# Reshaping a nanobody against a Bacillales acyl carrier protein

The target was an acyl carrier protein from Bacillales. The site was a mostly helical face mixing hydrophobic and acidic side chains, bordered by a loop. Every structure and binding effect here came from computation, not experiment.

Target sequence: MSVKKQVCVLLSDQGCGVLPVDEIGEDMGLFEIGFDSLRYMEFIVLLEEHYGIQWPDDALEISSATKVKDMIGVLEGCL

Starting nanobody, numbered sequentially rather than by an antibody scheme: QVQLVESGGGLVQAGGSLRLSCGASGTTFSKYRFGWYRQASGKQRELVASISPSGKTIYADSVKGRFTISRDNAKNTVYLQMNSLKPEDTAVYYCKALRFSDEPIYHYWGQGTQVTVSS

Predicted complex (target, then binder):
């Protein structure tokens, strides 16, 4: 499974989120797909433990501008 | 398949304590992240606390300092110690198990246990 697919599945109701994976697009915002800071911290912890990486400090907070594709980019940069 | 069974709910007066247990069967317990969620009547289910496979914990602000999540990998059990209970903690509490892997993500819910905090 690609990094892109794994991120989208973890952001979905199969993982930390609330929407079906089919409803999650790369250009959608994290708040738009129902995330908050608590769900985001959970998402980060799970990725860090699975991949053995450290999420960048400058990406620890989300805003209204934070998108799904940004998460894919951050993870790819850590791998 | 993983089966999750919550227990330990009940009626308690404000300021009291309860300890919830979530027993897990049918899989490799140590690889799962566990979370406690709660759903008050007429509200959406919310994450209360979670514990990662390595033991890292996360808490909702509304319960920090009062609730403690823990796991006992030898007993395949997750606990939620709830102290200084308030009426707003009244809800059905659910245990959720999540295993993130390369293929596929596995997740399971328990049936829930009622916690009622009277004033």
């Amino acid at each position: 499974m690609s990094v892109k697919k794994q991120v989208c599945v973890l952001l979905s109701d199969q993982g930390c989120g609330v929407l079906p994976v089919d409803e999650i697009g790369e250009d959608m915002g994290l708040f738009e797909i129902g995330f908050d800071s608590l769900r985001y911290m959970e998402f980060i912890v799970l990725l860090e433990e699975h991949y053995g990486i450290q999420w960048p400090d400058d990406a620890l907070e989300i805003s209204s501008a934070t998108k799904v594709k940004d998460m894919i980019g951050v993870l790819e940069g850590c791998l | 398949q993983v089966q999750l069974v919550e227990s330990g709910g009940g009626l308690v007066q404000a300021g009291g304590s309860l300890r919830l247990s979530c027993g897990a069967s049918g899989t490799t317990f140590s690889k799962y992240r566990f979370g406690w969620y709660r759903q008050a009547s007429g509200k959406q289910r919310e994450l209360v606390a979670s514990i990662s496979p390595s033991g890292k914990t996360i808490y909702a602000d509304s319960v920090k300092g009062r609730f403690t999540i823990s796991r006992d990998n030898a007993k395949n059990t997750v606990y939620l110690q709830m102290n200084s209970l308030k009426p707003e903690d009244t809800a059905v509490y659910y245990c959720k198990a999540l295993r993130f892997s390369d293929e596929p993500i596995y997740h399971y819910w328990g049936q829930g246990t009622q916690v009622t905090v009277s004033s």

Initially, the binder's CDR2 lay along the target's Leu38 to Glu49, CDR1 reached Glu42 and Leu46, and CDR3 covered Gln6, Val9, Leu10, Gln14, Gly15, Leu47 and His50. Each step made two replacements in the running best binder.

## Step 1: I58A and L98W

With I58A and L98W, predicted binding held roughly steady. Trp98 extended beyond the target's Gly15 to Leu10, Cys16 and Leu46, while Ala58 kept Met41 but lost Leu38, Glu42 and Val45. The binder's Arg33 also lost its salt bridge. Gains and losses may have cancelled, and the starting design stayed.

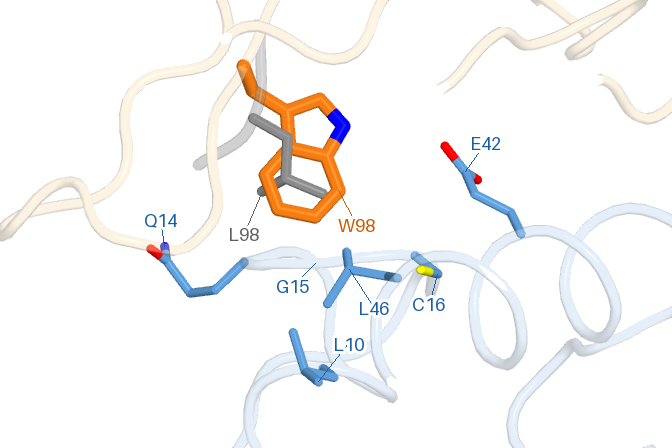
L98W near the target's Leu10, Gly15, Cys16 and Leu46, with the old side chain gray, the new one orange and target residues blue. In every panel, a dashed line is a polar contact in that particular model; the text follows the consensus of the predictions, so the two can differ.

## Step 2: S101T and P104E

With S101T and P104E, the modelled binder appeared to hold the target more tightly. Thr101 lost serine's backbone hydrogen bond to the target's Gln6, and Glu104 only grazed Met1, where proline had made no steady contact. The benefit may have been indirect, since the binder's Asp102 gained a backbone-to-backbone hydrogen bond with the target's Met1. Both replacements were carried forward.

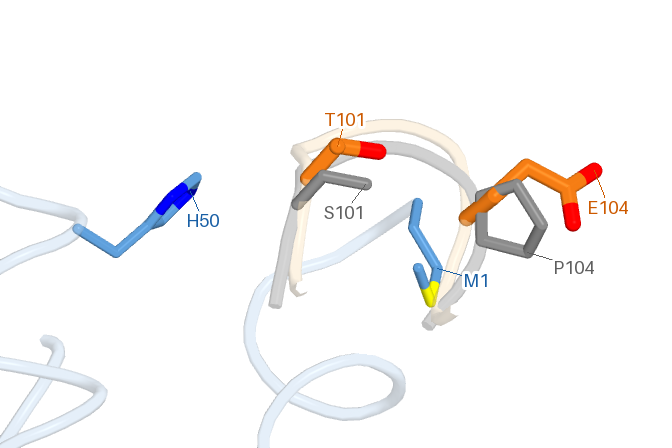
S101T and P104E beside the target's Met1 and His50.

## Step 3: S50D and L98I

There was reason to expect much weaker binding from S50D and L98I. The complex could not be placed reliably, so the pair was dropped. Ser50 had sat near the target's Glu42, which might repel an aspartate; Leu98 had rested against Gly15 and Leu46.

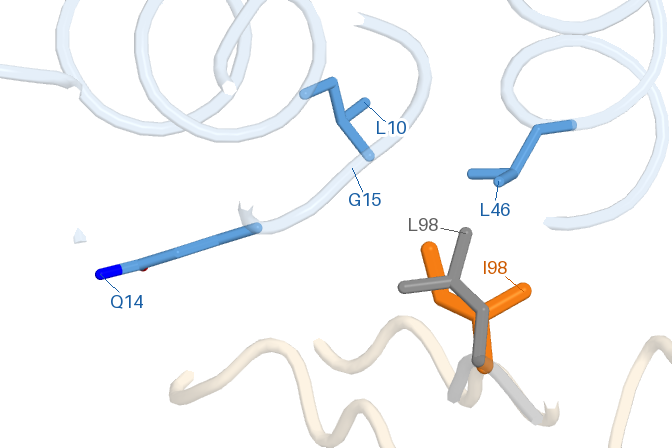
L98I among the target's Leu10, Gln14, Gly15 and Leu46.

## Step 4: S54K and K56R

S54K and K56R likely enhanced binding, according to the prediction. Arg56 kept lysine's contact with the target's Val45 and added a salt bridge to Glu48. Lys54 lay against Glu49 and hydrogen-bonded to it through the backbone, replacing serine's side-chain bond. Long, positive side chains plausibly suited this acidic patch, and both entered the running best.

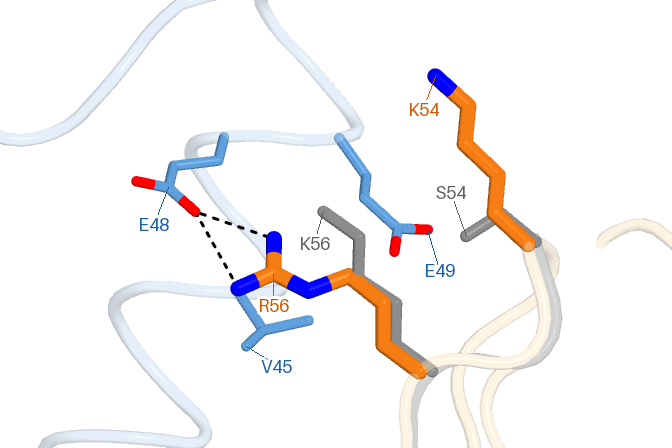
S54K and K56R facing the target's Val45, Glu48 and Glu49.

## Step 5: F100W and I105L

F100W and I105L amounted to a large predicted setback. Trp100 added the target's Gln6 and Tyr51 to phenylalanine's Leu10, Leu47 and His50, and Leu105 added Leu10 to Val9 and Gln14. However, the binder's Lys54 lost Glu49 and its Asp102 lost Met1. The bulkier ring may have shifted the binder, and neither replacement was kept.

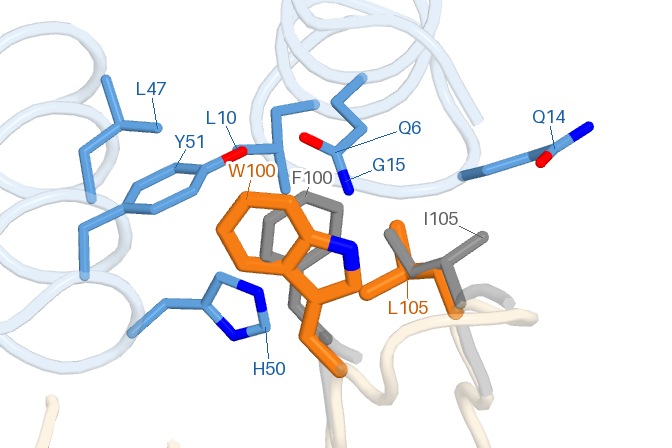
F100W and I105L with the target's Gln6, Leu10, Gln14, Leu47, His50 and Tyr51.

## Step 6: F100L and I105V

F100L and I105V strengthened the computed interaction. Leu100 retained the target's Leu10, Leu47 and His50, adding contact with Gln6 and a backbone hydrogen bond to His50. Val105 kept Val9 and traded Gln14 for Leu10. Smaller aliphatic side chains perhaps let CDR3 settle better against this greasy patch. Both were carried forward.

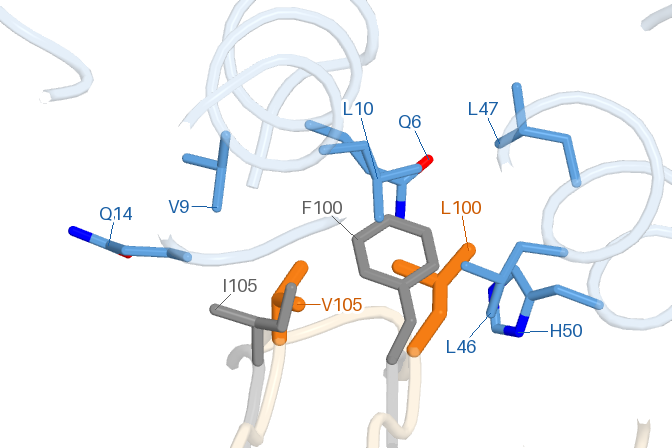
F100L and I105V against the target's Gln6, Val9, Leu10, Leu47 and His50.

## Step 7: S50K and L98G

With S50K and L98G, predicted binding fell sharply. No trustworthy binding geometry emerged, and the running best stood. Glycine removed the side chain that had met the target's Gly15 and Leu46, while lysine, though complementary in charge to Glu42, may have been too long for serine's place.

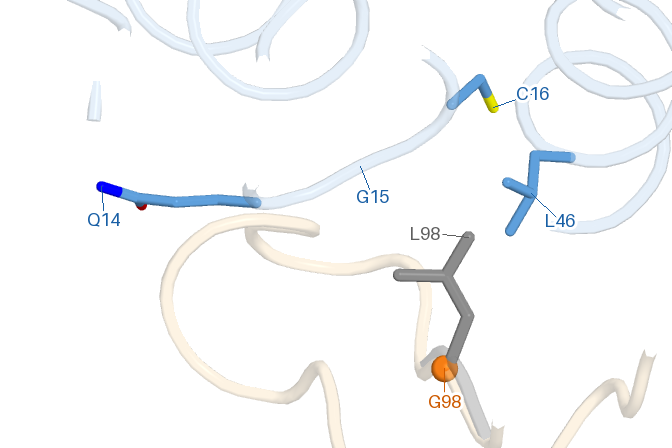
L98G, laid onto the earlier design's pose, near the target's Gln14, Gly15, Cys16 and Leu46.

## Step 8: S50L and S52E

Carrying S50L and S52E, the modelled binder appeared to bind less tightly. Leu50 made fuller contact with the target's Glu42, but Glu52 gave up serine's hydrogen bond to Glu49 and lay against that acid and Val45. The binder's Arg33 lost its salt bridge, and its Lys54 lost Glu49. Like charges probably contributed, and the pair was discarded.

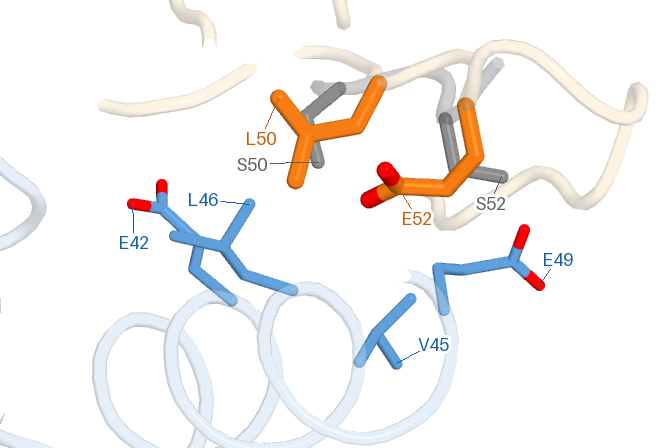
S50L and S52E opposite the target's Glu42, Val45, Leu46 and Glu49.

## Step 9: R33Y and K54R

R33Y and K54R were expected to leave binding about the same. Arg54 reproduced lysine's contacts with the target's Glu49. Tyr33 lost Glu42, salt bridge included, but kept Leu46 and gained Val45, suggesting that nonpolar contact could substitute for charge here. The running best was unchanged.

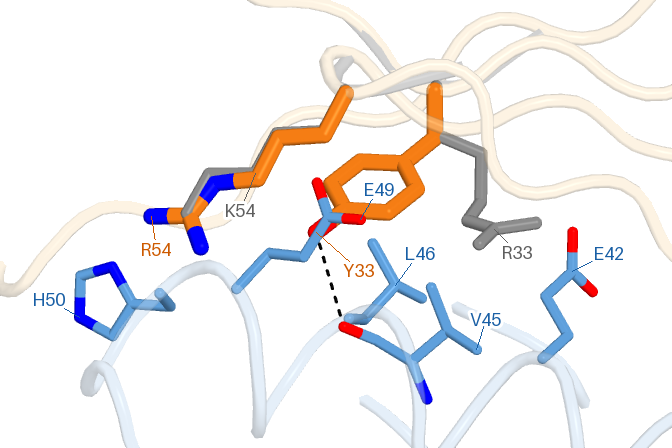
R33Y and K54R alongside the target's Glu42, Val45, Leu46 and Glu49.

## Step 10: K96H and D102L

The prediction was that K96H and D102L greatly diminished binding. His96 lost lysine's hydrogen bond to the backbone of the target's Gly15, perhaps for lack of reach. Leu102 kept the backbone link to Met1 but lacked aspartate's hydrogen bond to His50. Either loss could have mattered, and neither replacement survived.

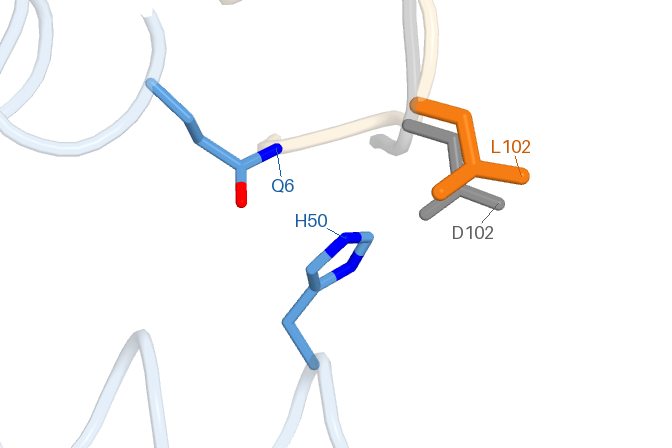
D102L near the target's Gln6 and His50.

## Step 11: S50N and L100E

S50N and L100E were a major setback in the calculation. The binder found no dependable position, and the pair was set aside. Glutamate put a charge where leucine had nestled against the target's Leu10 and Leu47, which was probably costly, although asparagine might also have crowded Glu42.

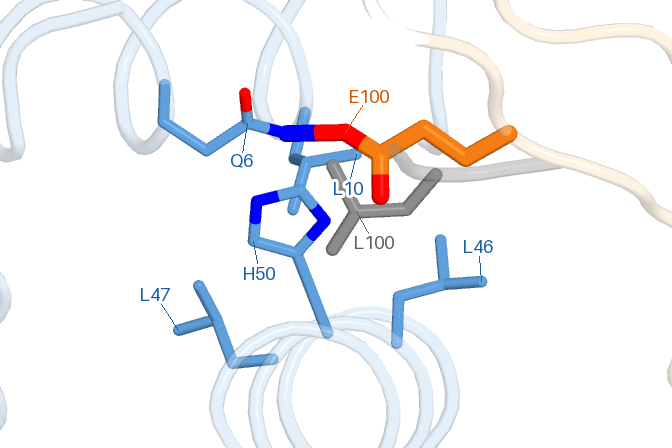
L100E amid the target's Gln6, Leu10, Leu46, Leu47 and His50.

## Step 12: S50K and V105T

S50K and V105T severely weakened the predicted interaction. The arrangement of the complex was too uncertain to interpret, and neither was retained. Threonine brought a hydroxyl to valine's nonpolar contact with the target's Val9 and Leu10. Lys50 had now accompanied this result twice, which made it suspect without isolating its effect.

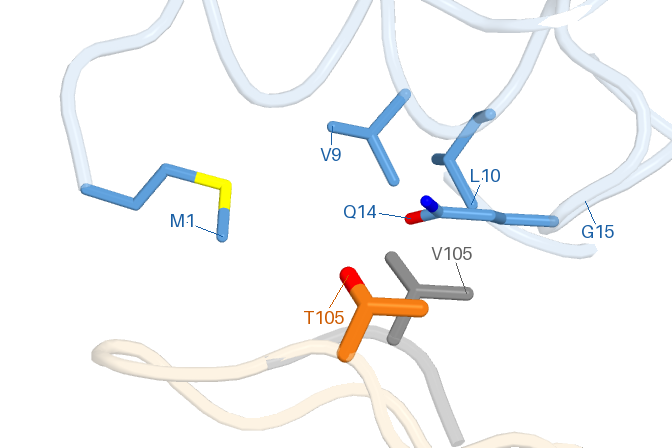
V105T beside the target's Val9, Leu10, Gln14 and Gly15.

## Step 13: R56Q and L98I

With R56Q and L98I, predicted binding dropped. Ile98 preserved leucine's contacts with the target's Gly15 and Leu46, whereas Gln56 lost Val45 and the Glu48 salt bridge. The binder's Arg33 also swung from Glu42 to Glu49, and its Ser52 lost a hydrogen bond. This pointed more toward position 56, and hinted that Asp50 had been the greater problem in step 3. The running best remained.

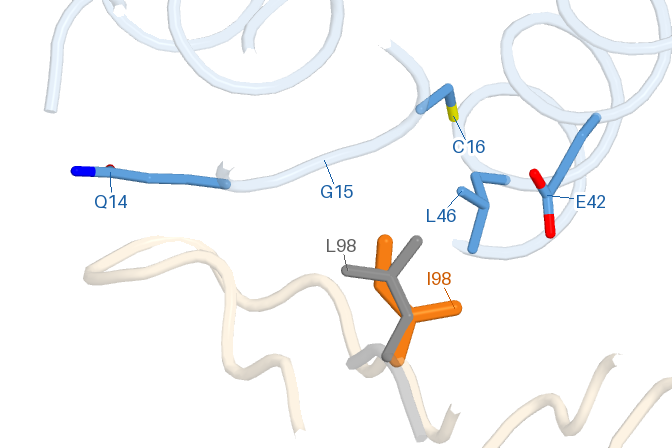
L98I near the target's Gln14, Gly15, Cys16 and Leu46.

## Step 14: P53M and R56E

With P53M and R56E, the modelled binder appeared to bind far less tightly. Met53, like proline, only brushed the target's Glu49. Glu56 lost the Glu48 salt bridge and most contact with Val45. Reversing the charge beside two target glutamates was the likelier cause, and both replacements were dropped.

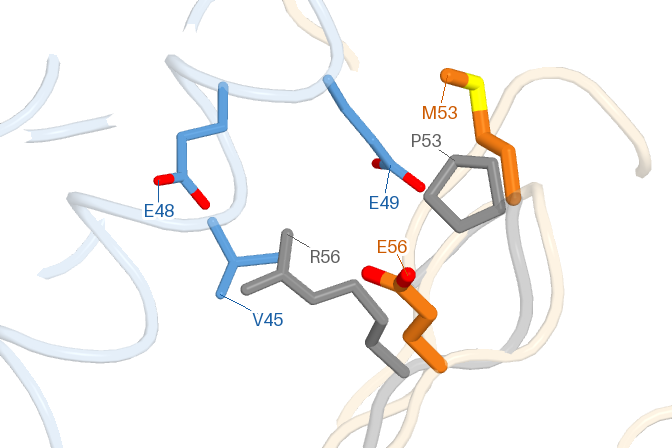
P53M and R56E facing the target's Val45, Glu48 and Glu49.

## Step 15: R56W and E104R

R56W and E104R were expected to make binding much weaker. Trp56 lost the target's Val45 and Glu48, while Arg104 remained as marginal to Met1 as glutamate had been. Backbone hydrogen bonds from the binder's Lys54 and Thr101 also disappeared. Bulk apparently could not replace arginine's charge and reach, and the pair was not kept.

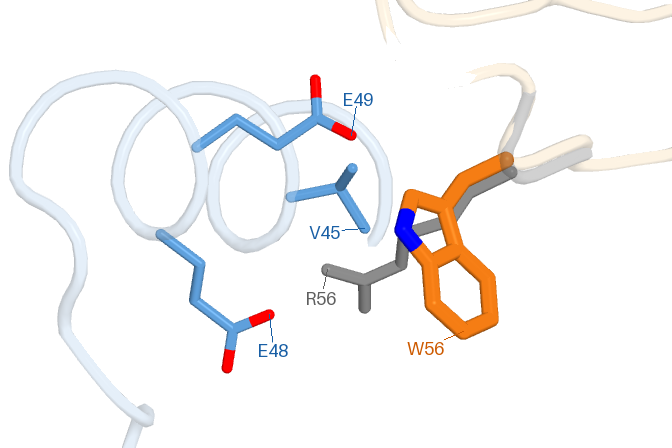
R56W near the target's Val45, Glu48 and Glu49.

## Step 16: I58V and H107A

I58V and H107A likely reduced binding, going by the prediction. Val58 kept the target's Leu38 and Met41 but no longer reached Glu42, and Ala107 lost most of histidine's contact with Gln14. Both truncations thinned the interface, plausibly explaining the decline, and the running best stood.

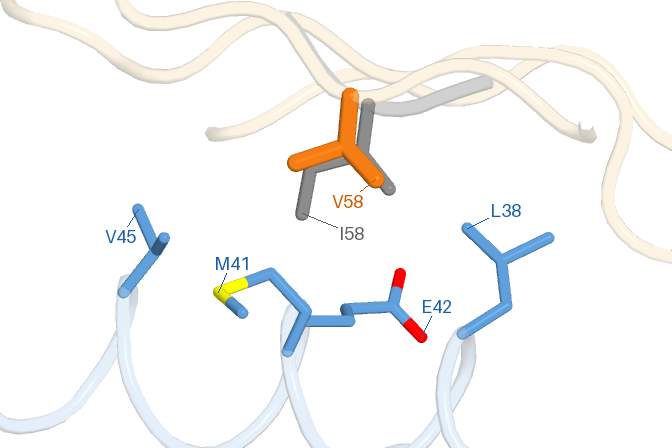
I58V against the target's Leu38, Met41, Glu42 and Val45.

## Step 17: L100H and V105W

L100H and V105W brought a steep predicted setback. No convincing complex formed, and both were discarded. Two compact aliphatic residues flanking the target's Leu10 had become rings, one polar and one very large, which may have spoiled the fit.

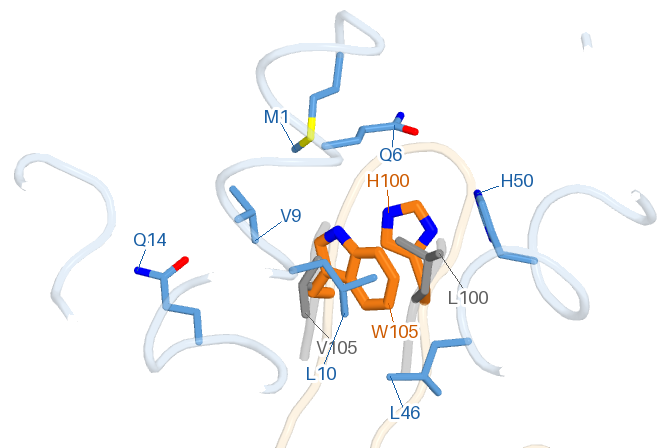
L100H and V105W around the target's Gln6, Val9, Leu10 and His50.

## Step 18: R33L and P53V

R33L and P53V strengthened the predicted interaction. Leu33 gave up the salt bridge but stayed against the target's Glu42 and Leu46, and the binder's Ser50 now hydrogen-bonded to Glu42. Val53 gained a backbone hydrogen bond to Glu49, presumably using the amide hydrogen that proline lacks. Both were carried forward.

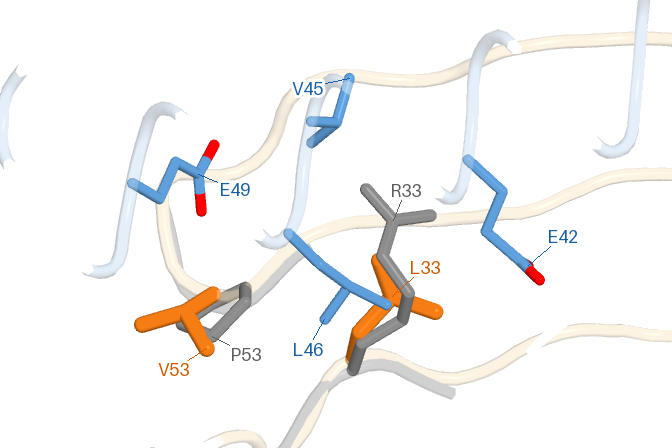
R33L and P53V with the target's Glu42, Val45, Leu46 and Glu49.

## The final design

Step 18 gave the best design overall, with a confidently modelled interface and predicted binding far better than the start. It carried R33L, P53V, S54K, K56R, F100L, S101T, P104E and I105V.

Final sequence: QVQLVESGGGLVQAGGSLRLSCGASGTTFSKYLFGWYRQASGKQRELVASISVKGRTIYADSVKGRFTISRDNAKNTVYLQMNSLKPEDTAVYYCKALRLTDEEVYHYWGQGTQVTVSS

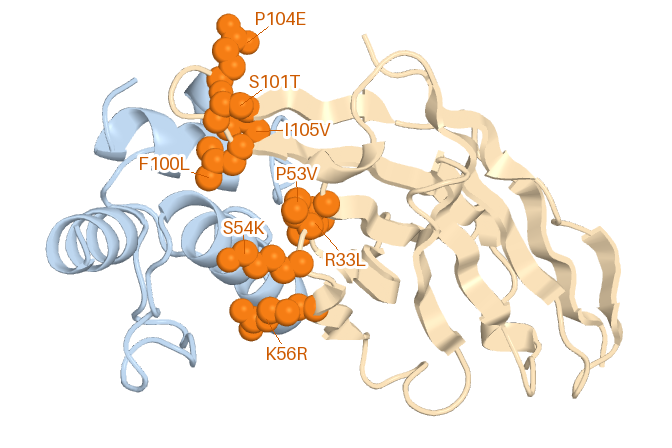
The whole final complex, with the target pale blue, the binder pale orange and side chains that differ from the start as orange spheres.

## What this target wants

Because replacements came in pairs, individual preferences remained inferences. Against the target's Val9, Leu10 and Leu47, the predictions favored compact aliphatic side chains, the binder's Leu100 and Val105. Large rings or polar replacements there accompanied poorer outcomes, even when they added contacts.

At the target's Glu48 and Glu49, the predictions favored the binder's Arg56, a long basic residue at 54, a free backbone amide at 53 and a small hydrogen-bond donor at 52. Acids at 52 or 56, and neutral replacements for Arg56, were best avoided.

Near the target's Glu42, the binder's Ser50 was best left small, since every variant enlarging it fared worse. Binder position 33 needed no salt bridge, and leucine against the target's Leu46 served well.

Finally, the predictions favored keeping the binder's Ile58 against Leu38 and Met41, a hydrophobic residue at 98 beside Gly15, and Lys96, Asp102 and His107 as polar partners for the target's Gly15 backbone, His50 and Gln14, respectively.